# Side-chain edits in a minibinder against a Nocardia chagasin-domain protein

A binder at this site has to cover exposed β-strands, where hydrophobic and polar side chains lie together, while accommodating the charged loops beside them. The target is a proteinase inhibitor I42 chagasin domain-containing protein from Nocardia, and the binder is an 80-residue helical minibinder. All structures and binding outcomes here come from computation rather than experiment.

Target sequence: MIGTVGRITSAALLATALPVLAVTPAPAVADGPEIVGLQTGDDGRTIMVAPGDEIHVRFFARHNEHETWIWDVPTTGRPDVLYQTHSTTESNGDSSATYLVVGQGLGDLTAHRRCGAEEGHHCPPVTLPWKVLVFVR

Starting binder: QRAFSAAGIREMFEFQLEDAKELLSSEEYRRFERELRREEEEALRRLAASSADDAEAEIEELIERLESFMSGARALARRR

A model of the two together, with the target as the first chain:
Amino acid sequence: MIGTVGRITSAALLATALPVLAVTPAPAVADGPEIVGLQTGDDGRTIMVAPGDEIHVRFFARHNEHETWIWDVPTTGRPDVLYQTHSTTESNGDSSATYLVVGQGLGDLTAHRRCGAEEGHHCPPVTLPWKVLVFVR
Amino acid sequence: QRAFSAAGIREMFEFQLEDAKELLSSEEYRRFERELRREEEEALRRLAASSADDAEAEIEELIERLESFMSGARALARRR
Repeated sequence: MIGTVGRITSAALLATALPVLAVTPAPAVADGPEIVGLQTGDDGRTIMVAPGDEIHVRFFARHNEHETWIWDVPTTGRPDVLYQTHSTTESNGDSSATYLVVGQGLGDLTAHRRCGAEEGHHCPPVTLPWKVLVFVR
Repeated sequence: QRAFSAAGIREMFEFQLEDAKELLSSEEYRRFERELRREEEEALRRLAASSADDAEAEIEELIERLESFMSGARALARRR
């Protein structure tokens, strides 16, 4: 039932529809481009978007006692599908980027984070990946 | 529109198989690849049989299944 029972919609057993019901007009819903937000927790996901949508990627640096994990600006291998309209980095290691969905097909968004250590401390010498796939309907 | 078509599905599976190849041993990968190729062919068959109205829901379910398969691959890699 939870998300599972979307197919069984006829549940109203006691409905009597003798009178002509006054049907309130559904609120007008303007269809338009959507804005989709992505963050670090979306790593490994595939999202579905439409042409004209915007994707806003926002990463927050993480600081532990002696380490700071800094984000590179995201990139795409398919600029013909996902066009970067804005990007920025912050001095605290945060980064963000905005993409306009301009083409059909599958796009990817890839980013990496790396460690900076305080004086006298050691970081692992690795960069950690982040990737989201973007399926355009 | 046919934008969800066979090409998009095949490309999605290729991305996931490339990721799995880097995570898994050769033997683990062969088993995983066989399973994913079977899933790919079934997904393509269902999409070809679907009405346009049903195609988006089919793709959403496929995406969820693939994410589940990839979660399993990562769990195997961590045990090594």

Initially, binder helix 1 lies against target L106, D108 and L133 and forms salt bridges with target R78 and K131. Helix 3 meets target T46, M48 and F135, and the binder's N-terminal loop reaches M48, F135 and R137. Each mutant is made from, and compared with, the running best, which at first is the starting binder.

## 1. I59F

I59F, when placed in the running best, shifts predicted binding very unfavorably. Binder I59, in helix 3, rests against target M48 and F135, whereas the mutant cannot be docked reliably. The larger, rigid ring may not fit this arrangement of the helices. The edit is dropped.

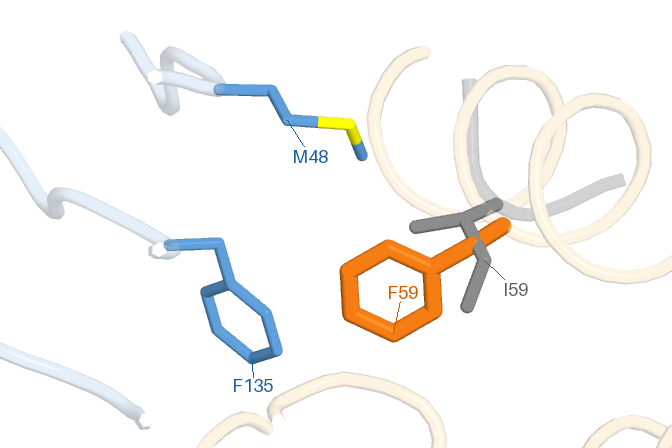
Binder edit I59F beside target M48 and F135, with the old side chain gray, the new one orange and target residues blue. Dashes in these pictures mark polar contacts in a single prediction; a bond that most other predictions lack is treated as absent in the text.

## 2. F15N

Introducing F15N greatly decreases predicted affinity. Binder F15, in helix 1, covers target L106, D108 and L133, and with asparagine no dependable binding mode emerges. A small amide is probably a poor substitute for a broad nonpolar ring over the two leucines. F15 stays.

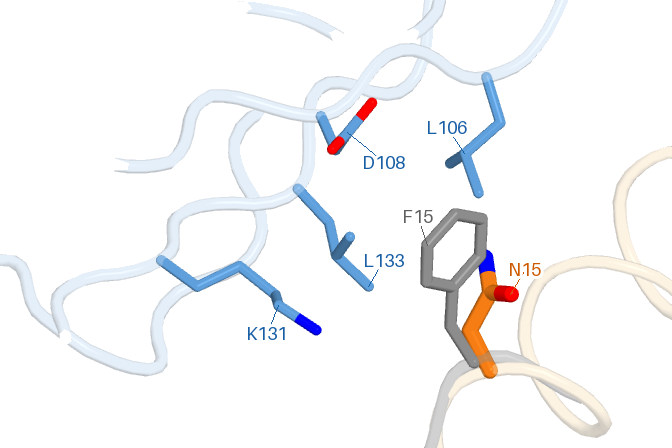
F15N laid onto the earlier design's pose, with target L106, D108, K131 and L133.

## 3. D19Q/L62V/M70N

Predicted binding after D19Q/L62V/M70N is much stronger. In helix 1, D19 gives up a salt bridge to target K131, and Q19 lies against target G44. In helix 3, position 62 makes no lasting target contact with either residue, while N70 grazes G44, a contact M70 lacked.

The binder also repositions. Its M12 gains target T46, and its F15 leaves L106 and gains G44 and K131. Binder F4 loses target R137, and binder E11 loses its salt bridge to target R78. Neutral amides may suit the exposed backbone around G44, but no single edit can be credited. All three are carried forward in the new running best.

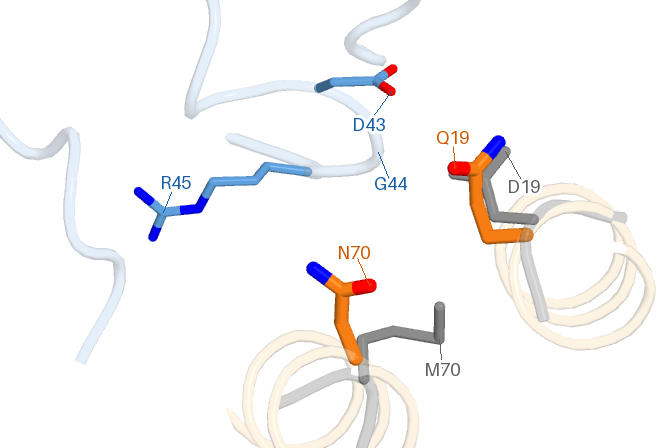
D19Q and M70N near target D43, G44 and R45, with the old binder laid onto the new pose.

## 4. E56D

The E56D variant is predicted to bind about as well as the running best. Binder E56, in helix 3, lies along target R137 and forms a salt bridge with it. The shorter aspartate keeps the contact without the bridge, and binder Q19 gains a hydrogen bond to the target G44 backbone. The bridge appears dispensable, but the edit is not adopted.

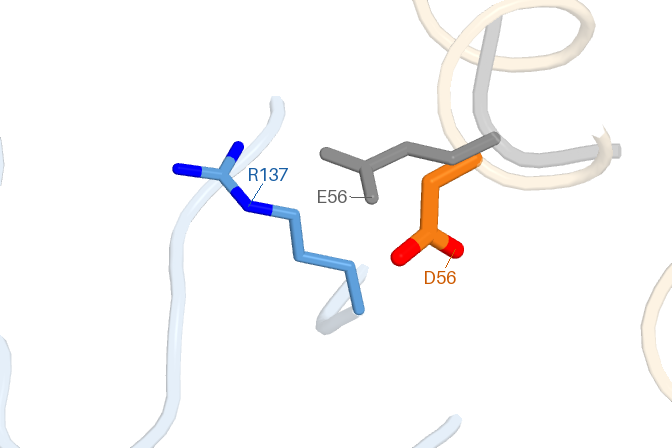
E56D beside target R137.

## 5. I59K

With I59K on the binder, predicted affinity falls far below that of the running best. The isoleucine contacts target M48 and F135, and the lysine mutant has no well-defined placement. Burying a positive charge against these nonpolar side chains, near target R137, is probably costly. The edit is discarded.

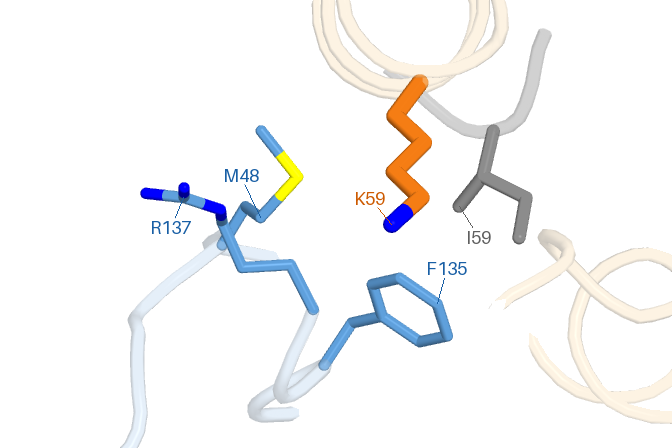
I59K with target M48, F135 and R137.

## 6. E67V

E67V shifts computed binding sharply for the worse. Binder E67, in helix 3, forms a salt bridge with target R45, whereas valine only leans on T46. The binder moves, its M12 and I63 losing target T46 and its E60 losing M48. New contacts with target G41, Q104 and F135 evidently do not compensate. The glutamate may hold the helix in register, and it is retained.

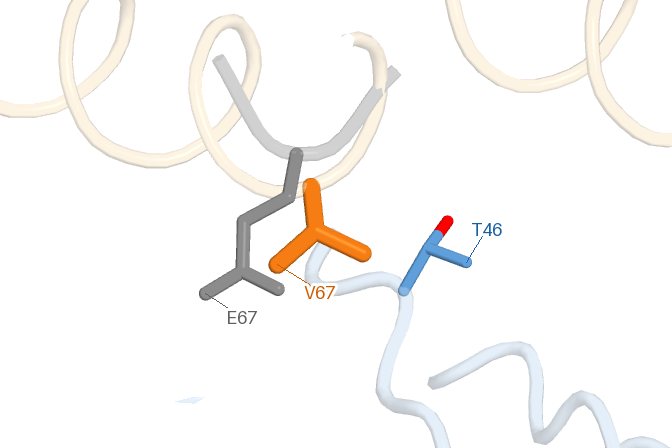
E67V beside target T46, with the old binder laid onto the new pose.

## 7. F15M/Q19E/I63M

Introducing F15M/Q19E/I63M greatly lowers predicted affinity. In the running best, binder F15 meets target G44, K131 and L133, Q19 meets G44, and I63 in helix 3 meets T46 and M48. The mutant yields no trustworthy complex. Flexible methionines may fit less snugly, and E19 brings negative charge toward target D43, but these effects cannot be separated. None of the edits is kept.

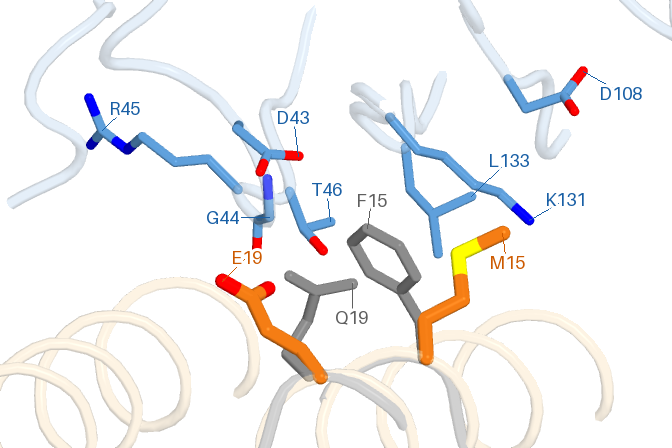
F15M and Q19E laid onto the earlier design's pose, with target D43 to T46, D108, K131 and L133.

## 8. M12Y/E60L/R74S

Predicted binding after M12Y/E60L/R74S is much weaker. Binder M12, in helix 1, fits among target T46, L106 and L133. In helix 3, E60 touches target M48 and R74 hydrogen-bonds to the D43 backbone. The mutant's position on the target is uncertain. Tyrosine may crowd the space that methionine fills, although any of the edits could be responsible. All are dropped.

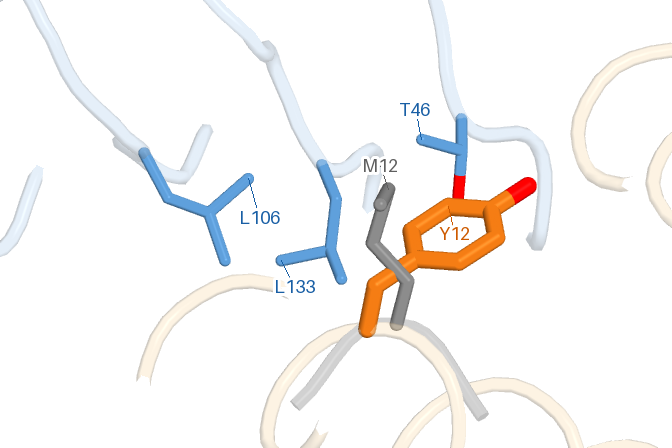
M12Y laid onto the earlier design's pose, with target T46, L106 and L133.

## 9. E11Q/E60A/E64Y

The E11Q/E60A/E64Y variant binds about as well as the running best in the prediction. Binder Q11 in helix 1 keeps the contact with target L106, and A60 keeps that with M48. Position 64, in helix 3, has no persistent target contact before or after. Binder Q19 gains a hydrogen bond to the target G44 backbone. The three negative charges seem unnecessary, but the running best stands.

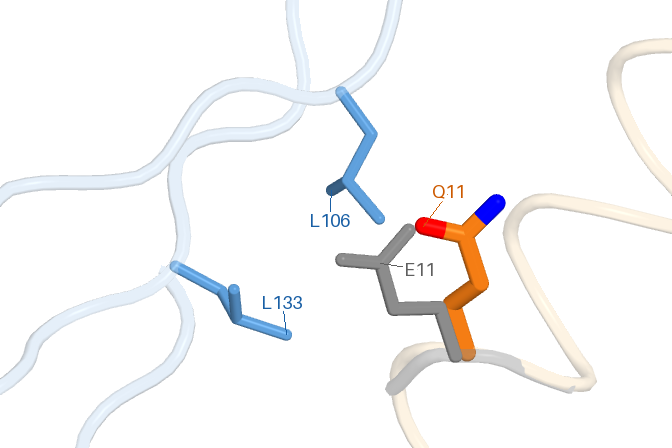
E11Q beside target L106 and L133.

## 10. I63N

With I63N on the binder, predicted affinity drops steeply. Isoleucine spans target T46 and M48, while asparagine keeps T46 and hydrogen-bonds to its backbone but loses M48. Binder M12 also trades target L106 for F135. The new hydrogen bond probably cannot repay the lost nonpolar contact and the cost of removing water from an amide. I63 stays.

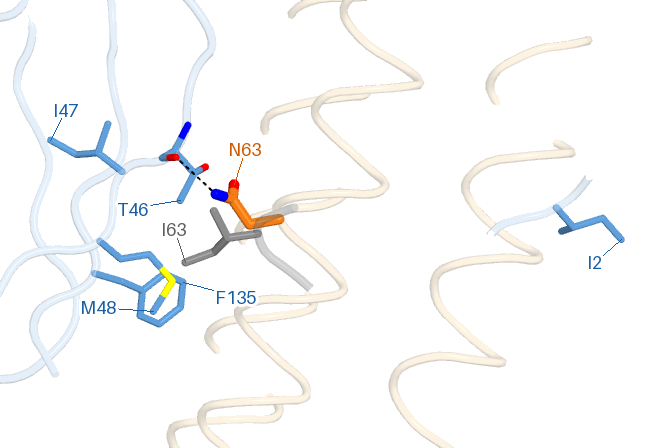
I63N with target I2, T46, I47, M48 and F135.

## 11. R74Q

R74Q leaves predicted binding about where it was. Binder R74 donates a hydrogen bond to the target D43 backbone, and glutamine only brushes that residue. In this design the bond seems to add little, perhaps because it is exposed to water. Arginine is retained.

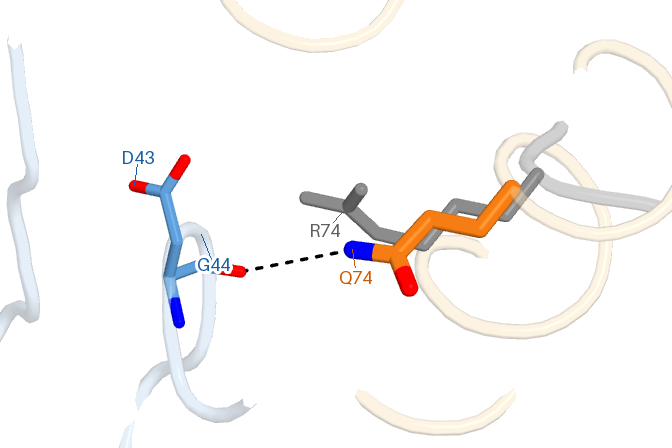
R74Q near target D43 and G44.

## 12. E67P

Introducing E67P greatly reduces predicted affinity. The glutamate pairs with target R45, and the proline mutant finds no reliable orientation. Like valine, proline removes the charge, and because it lacks a backbone amide hydrogen it may also distort helix 3. The edit is rejected.

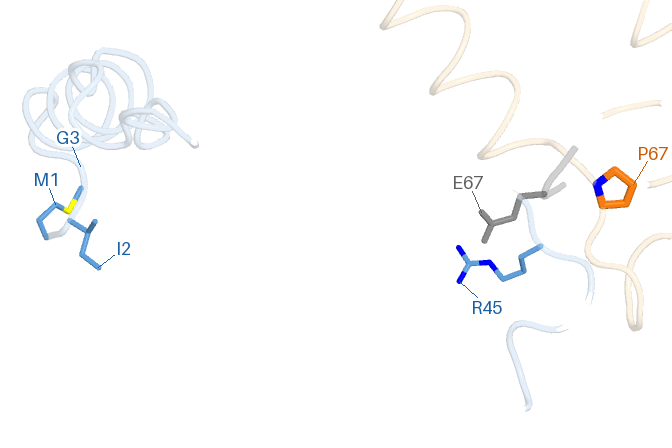
E67P with target M1, I2, G3 and R45.

## 13. F15Y/I63F/E67W

Computed binding after F15Y/I63F/E67W is much weaker, and the complex is poorly defined. The edits alter binder F15 over target G44, K131 and L133, enlarge I63 over T46 and M48, and remove the E67 charge that pairs with R45. Lost charge pairing and aromatic crowding are both plausible causes. The running best is unchanged.

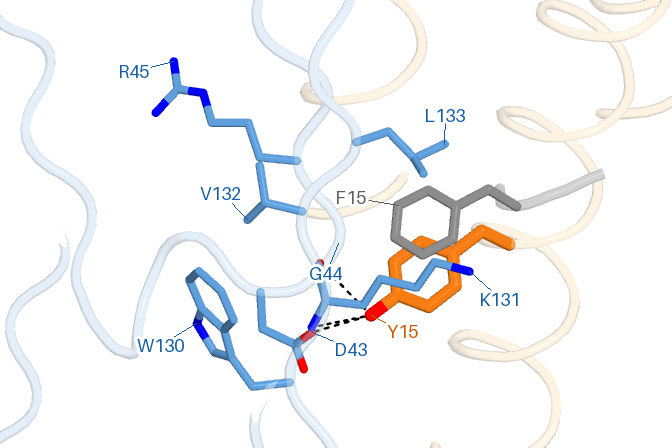
F15Y with target D43 to R45 and W130 to L133.

## 14. I59F

The I59F variant, now made alongside D19Q/L62V/M70N, is predicted to bind better. Isoleucine touches target M48 and F135, while phenylalanine engages F135 alone. Binder F4 regains target R137, F15 gains V132, and N70 hydrogen-bonds to the D43 backbone, although M12 loses L106.

The same edit is strongly unfavorable in mutant 1. The repositioned binder, or the smaller V62 nearby in its helix, may now leave room for an aromatic contact with target F135. I59F joins the running best.

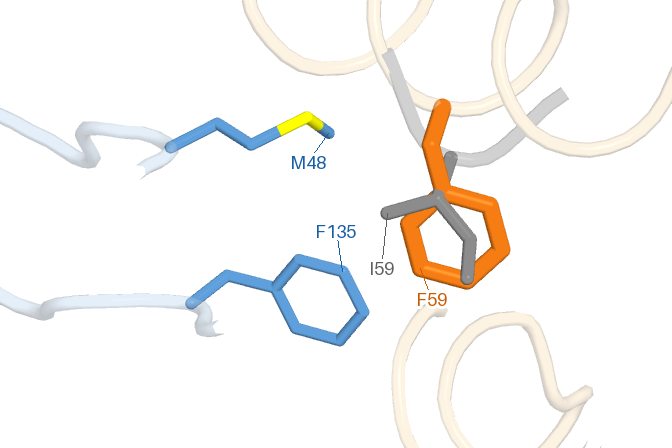
I59F beside target M48 and F135.

## 15. G8V

With G8V on the binder, predicted affinity rises above that of the running best. Glycine in helix 1 scarcely reaches target L106, whereas valine contacts both L106 and F135 and probably fills a hydrophobic gap. Binder M12 regains target L106 and I63 gains F135. Binder M12 loses target L133, F15 loses V132, and N70 loses its bond to D43. G8V is carried forward.

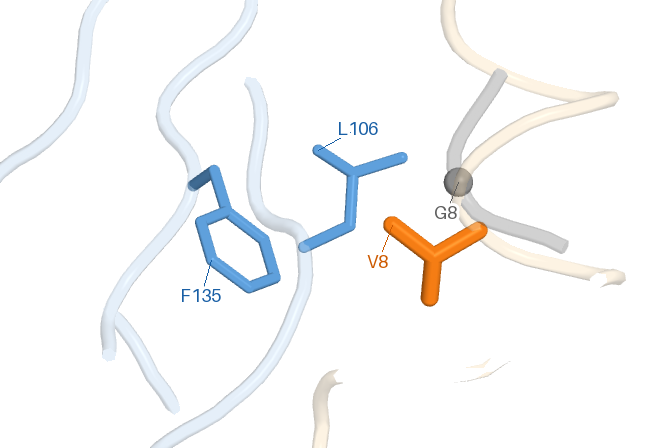
G8V with target L106 and F135.

## 16. A3P

A3P leaves modelled binding essentially unchanged. Binder A3, in the N-terminal loop, touches target F135, and proline keeps that contact while adding Q104. The loop appears to accommodate proline without profiting from the extra contact. A3 stays.

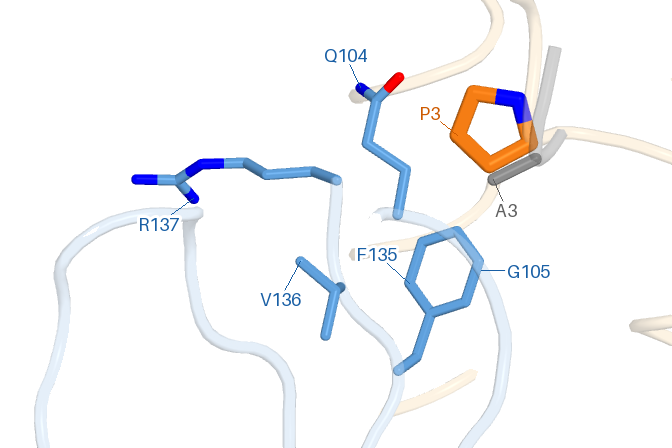
A3P with target Q104, G105, F135, V136 and R137.

## 17. R74Y

Introducing R74Y greatly decreases predicted affinity. Binder R74 now lies against target D43, forming a salt bridge as well as the backbone hydrogen bond. Tyrosine hydrogen-bonds to both the backbone and side chain of D43 but has no charge, and binder E67 loses its hydrogen bond to the target T46 backbone.

Neutral glutamine is tolerated in mutant 11, so charge loss alone is an incomplete explanation. The ring may disturb helix 3, or the salt bridge may matter in this later design. R74 is kept.

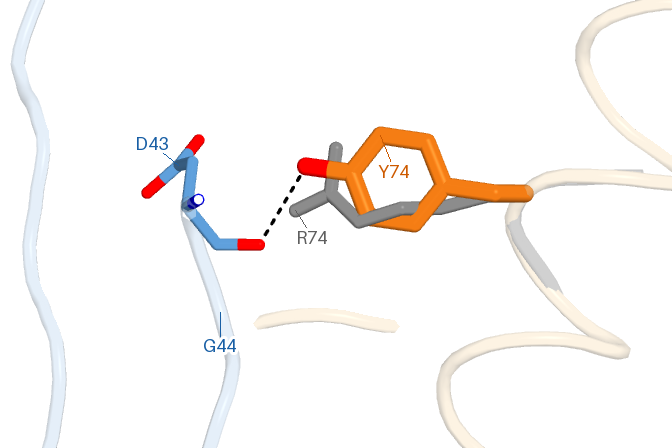
R74Y near target D43 and G44.

## 18. F4I/E11R/R74I

Predicted binding after F4I/E11R/R74I is much weaker. Binder I4 keeps target F135 but loses R137. R11 still touches target L106 but brings a like charge close to K131, and I74 gives up the interactions with D43. Binder V8 and M12 lose target L106 and I63 loses I47, while binder F59 gains target M48 and binder R78 pairs with target D43. Repulsion and lost contacts may both contribute, and the edits are dropped.

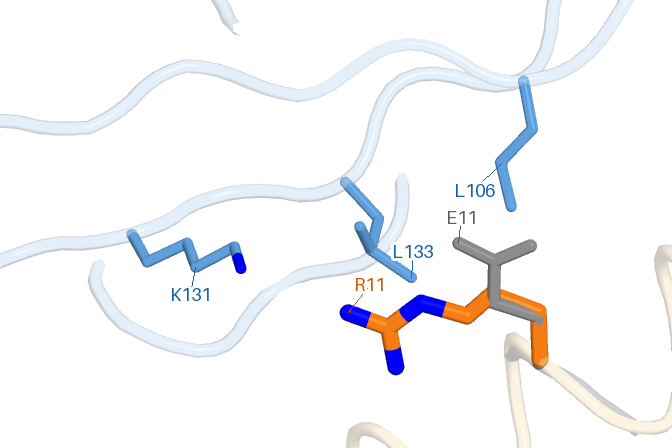
E11R with target L106, K131 and L133.

## The best design

The best design is mutant 15, which carries G8V/D19Q/I59F/L62V/M70N. It is predicted to bind far better than the starting binder, and its modelled interface is well defined.

Final binder: QRAFSAAVIREMFEFQLEQAKELLSSEEYRRFERELRREEEEALRRLAASSADDAEAEFEEVIERLESFNSGARALARRR

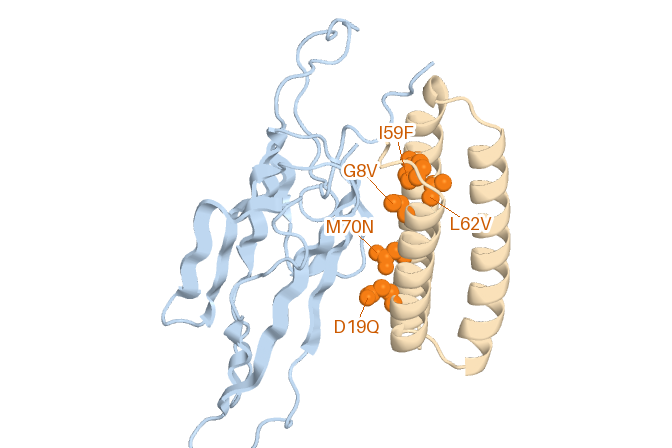
The whole final complex, with the target pale blue, the binder pale orange and side chains that differ from the start as orange spheres.

## What this target wants from a binder

The predictions favor nonpolar cover of the target's strands. Binder V8 fits against target L106 and F135, M12 against T46 and L106, and F15 across G44, K131 and L133. From helix 3, I63 spans target T46, I47, M48 and F135. Binder position 59 needs a hydrophobic side chain against F135, with phenylalanine favored only in the design that already carries D19Q/L62V/M70N.

At the target loop from D43 to R45, the predictions favor polar partners. Binder E67 pairs with R45 and hydrogen-bonds to the T46 backbone, R74 pairs with D43, and Q19 and N70 lie over G44, though these two amides are supported only as part of a group. Binder positions 3, 11, 56, 60 and 64 tolerate some change.

The predictions disfavor asparagine at binder positions 15 and 63, lysine at 59, valine or proline at 67, and tyrosine at 74. Positive charge near target K131 is also suspect, although it is never tested alone. In these models, a new hydrogen bond does not make up for lost hydrophobic contact at position 63, and the value of a larger side chain depends on the design around it.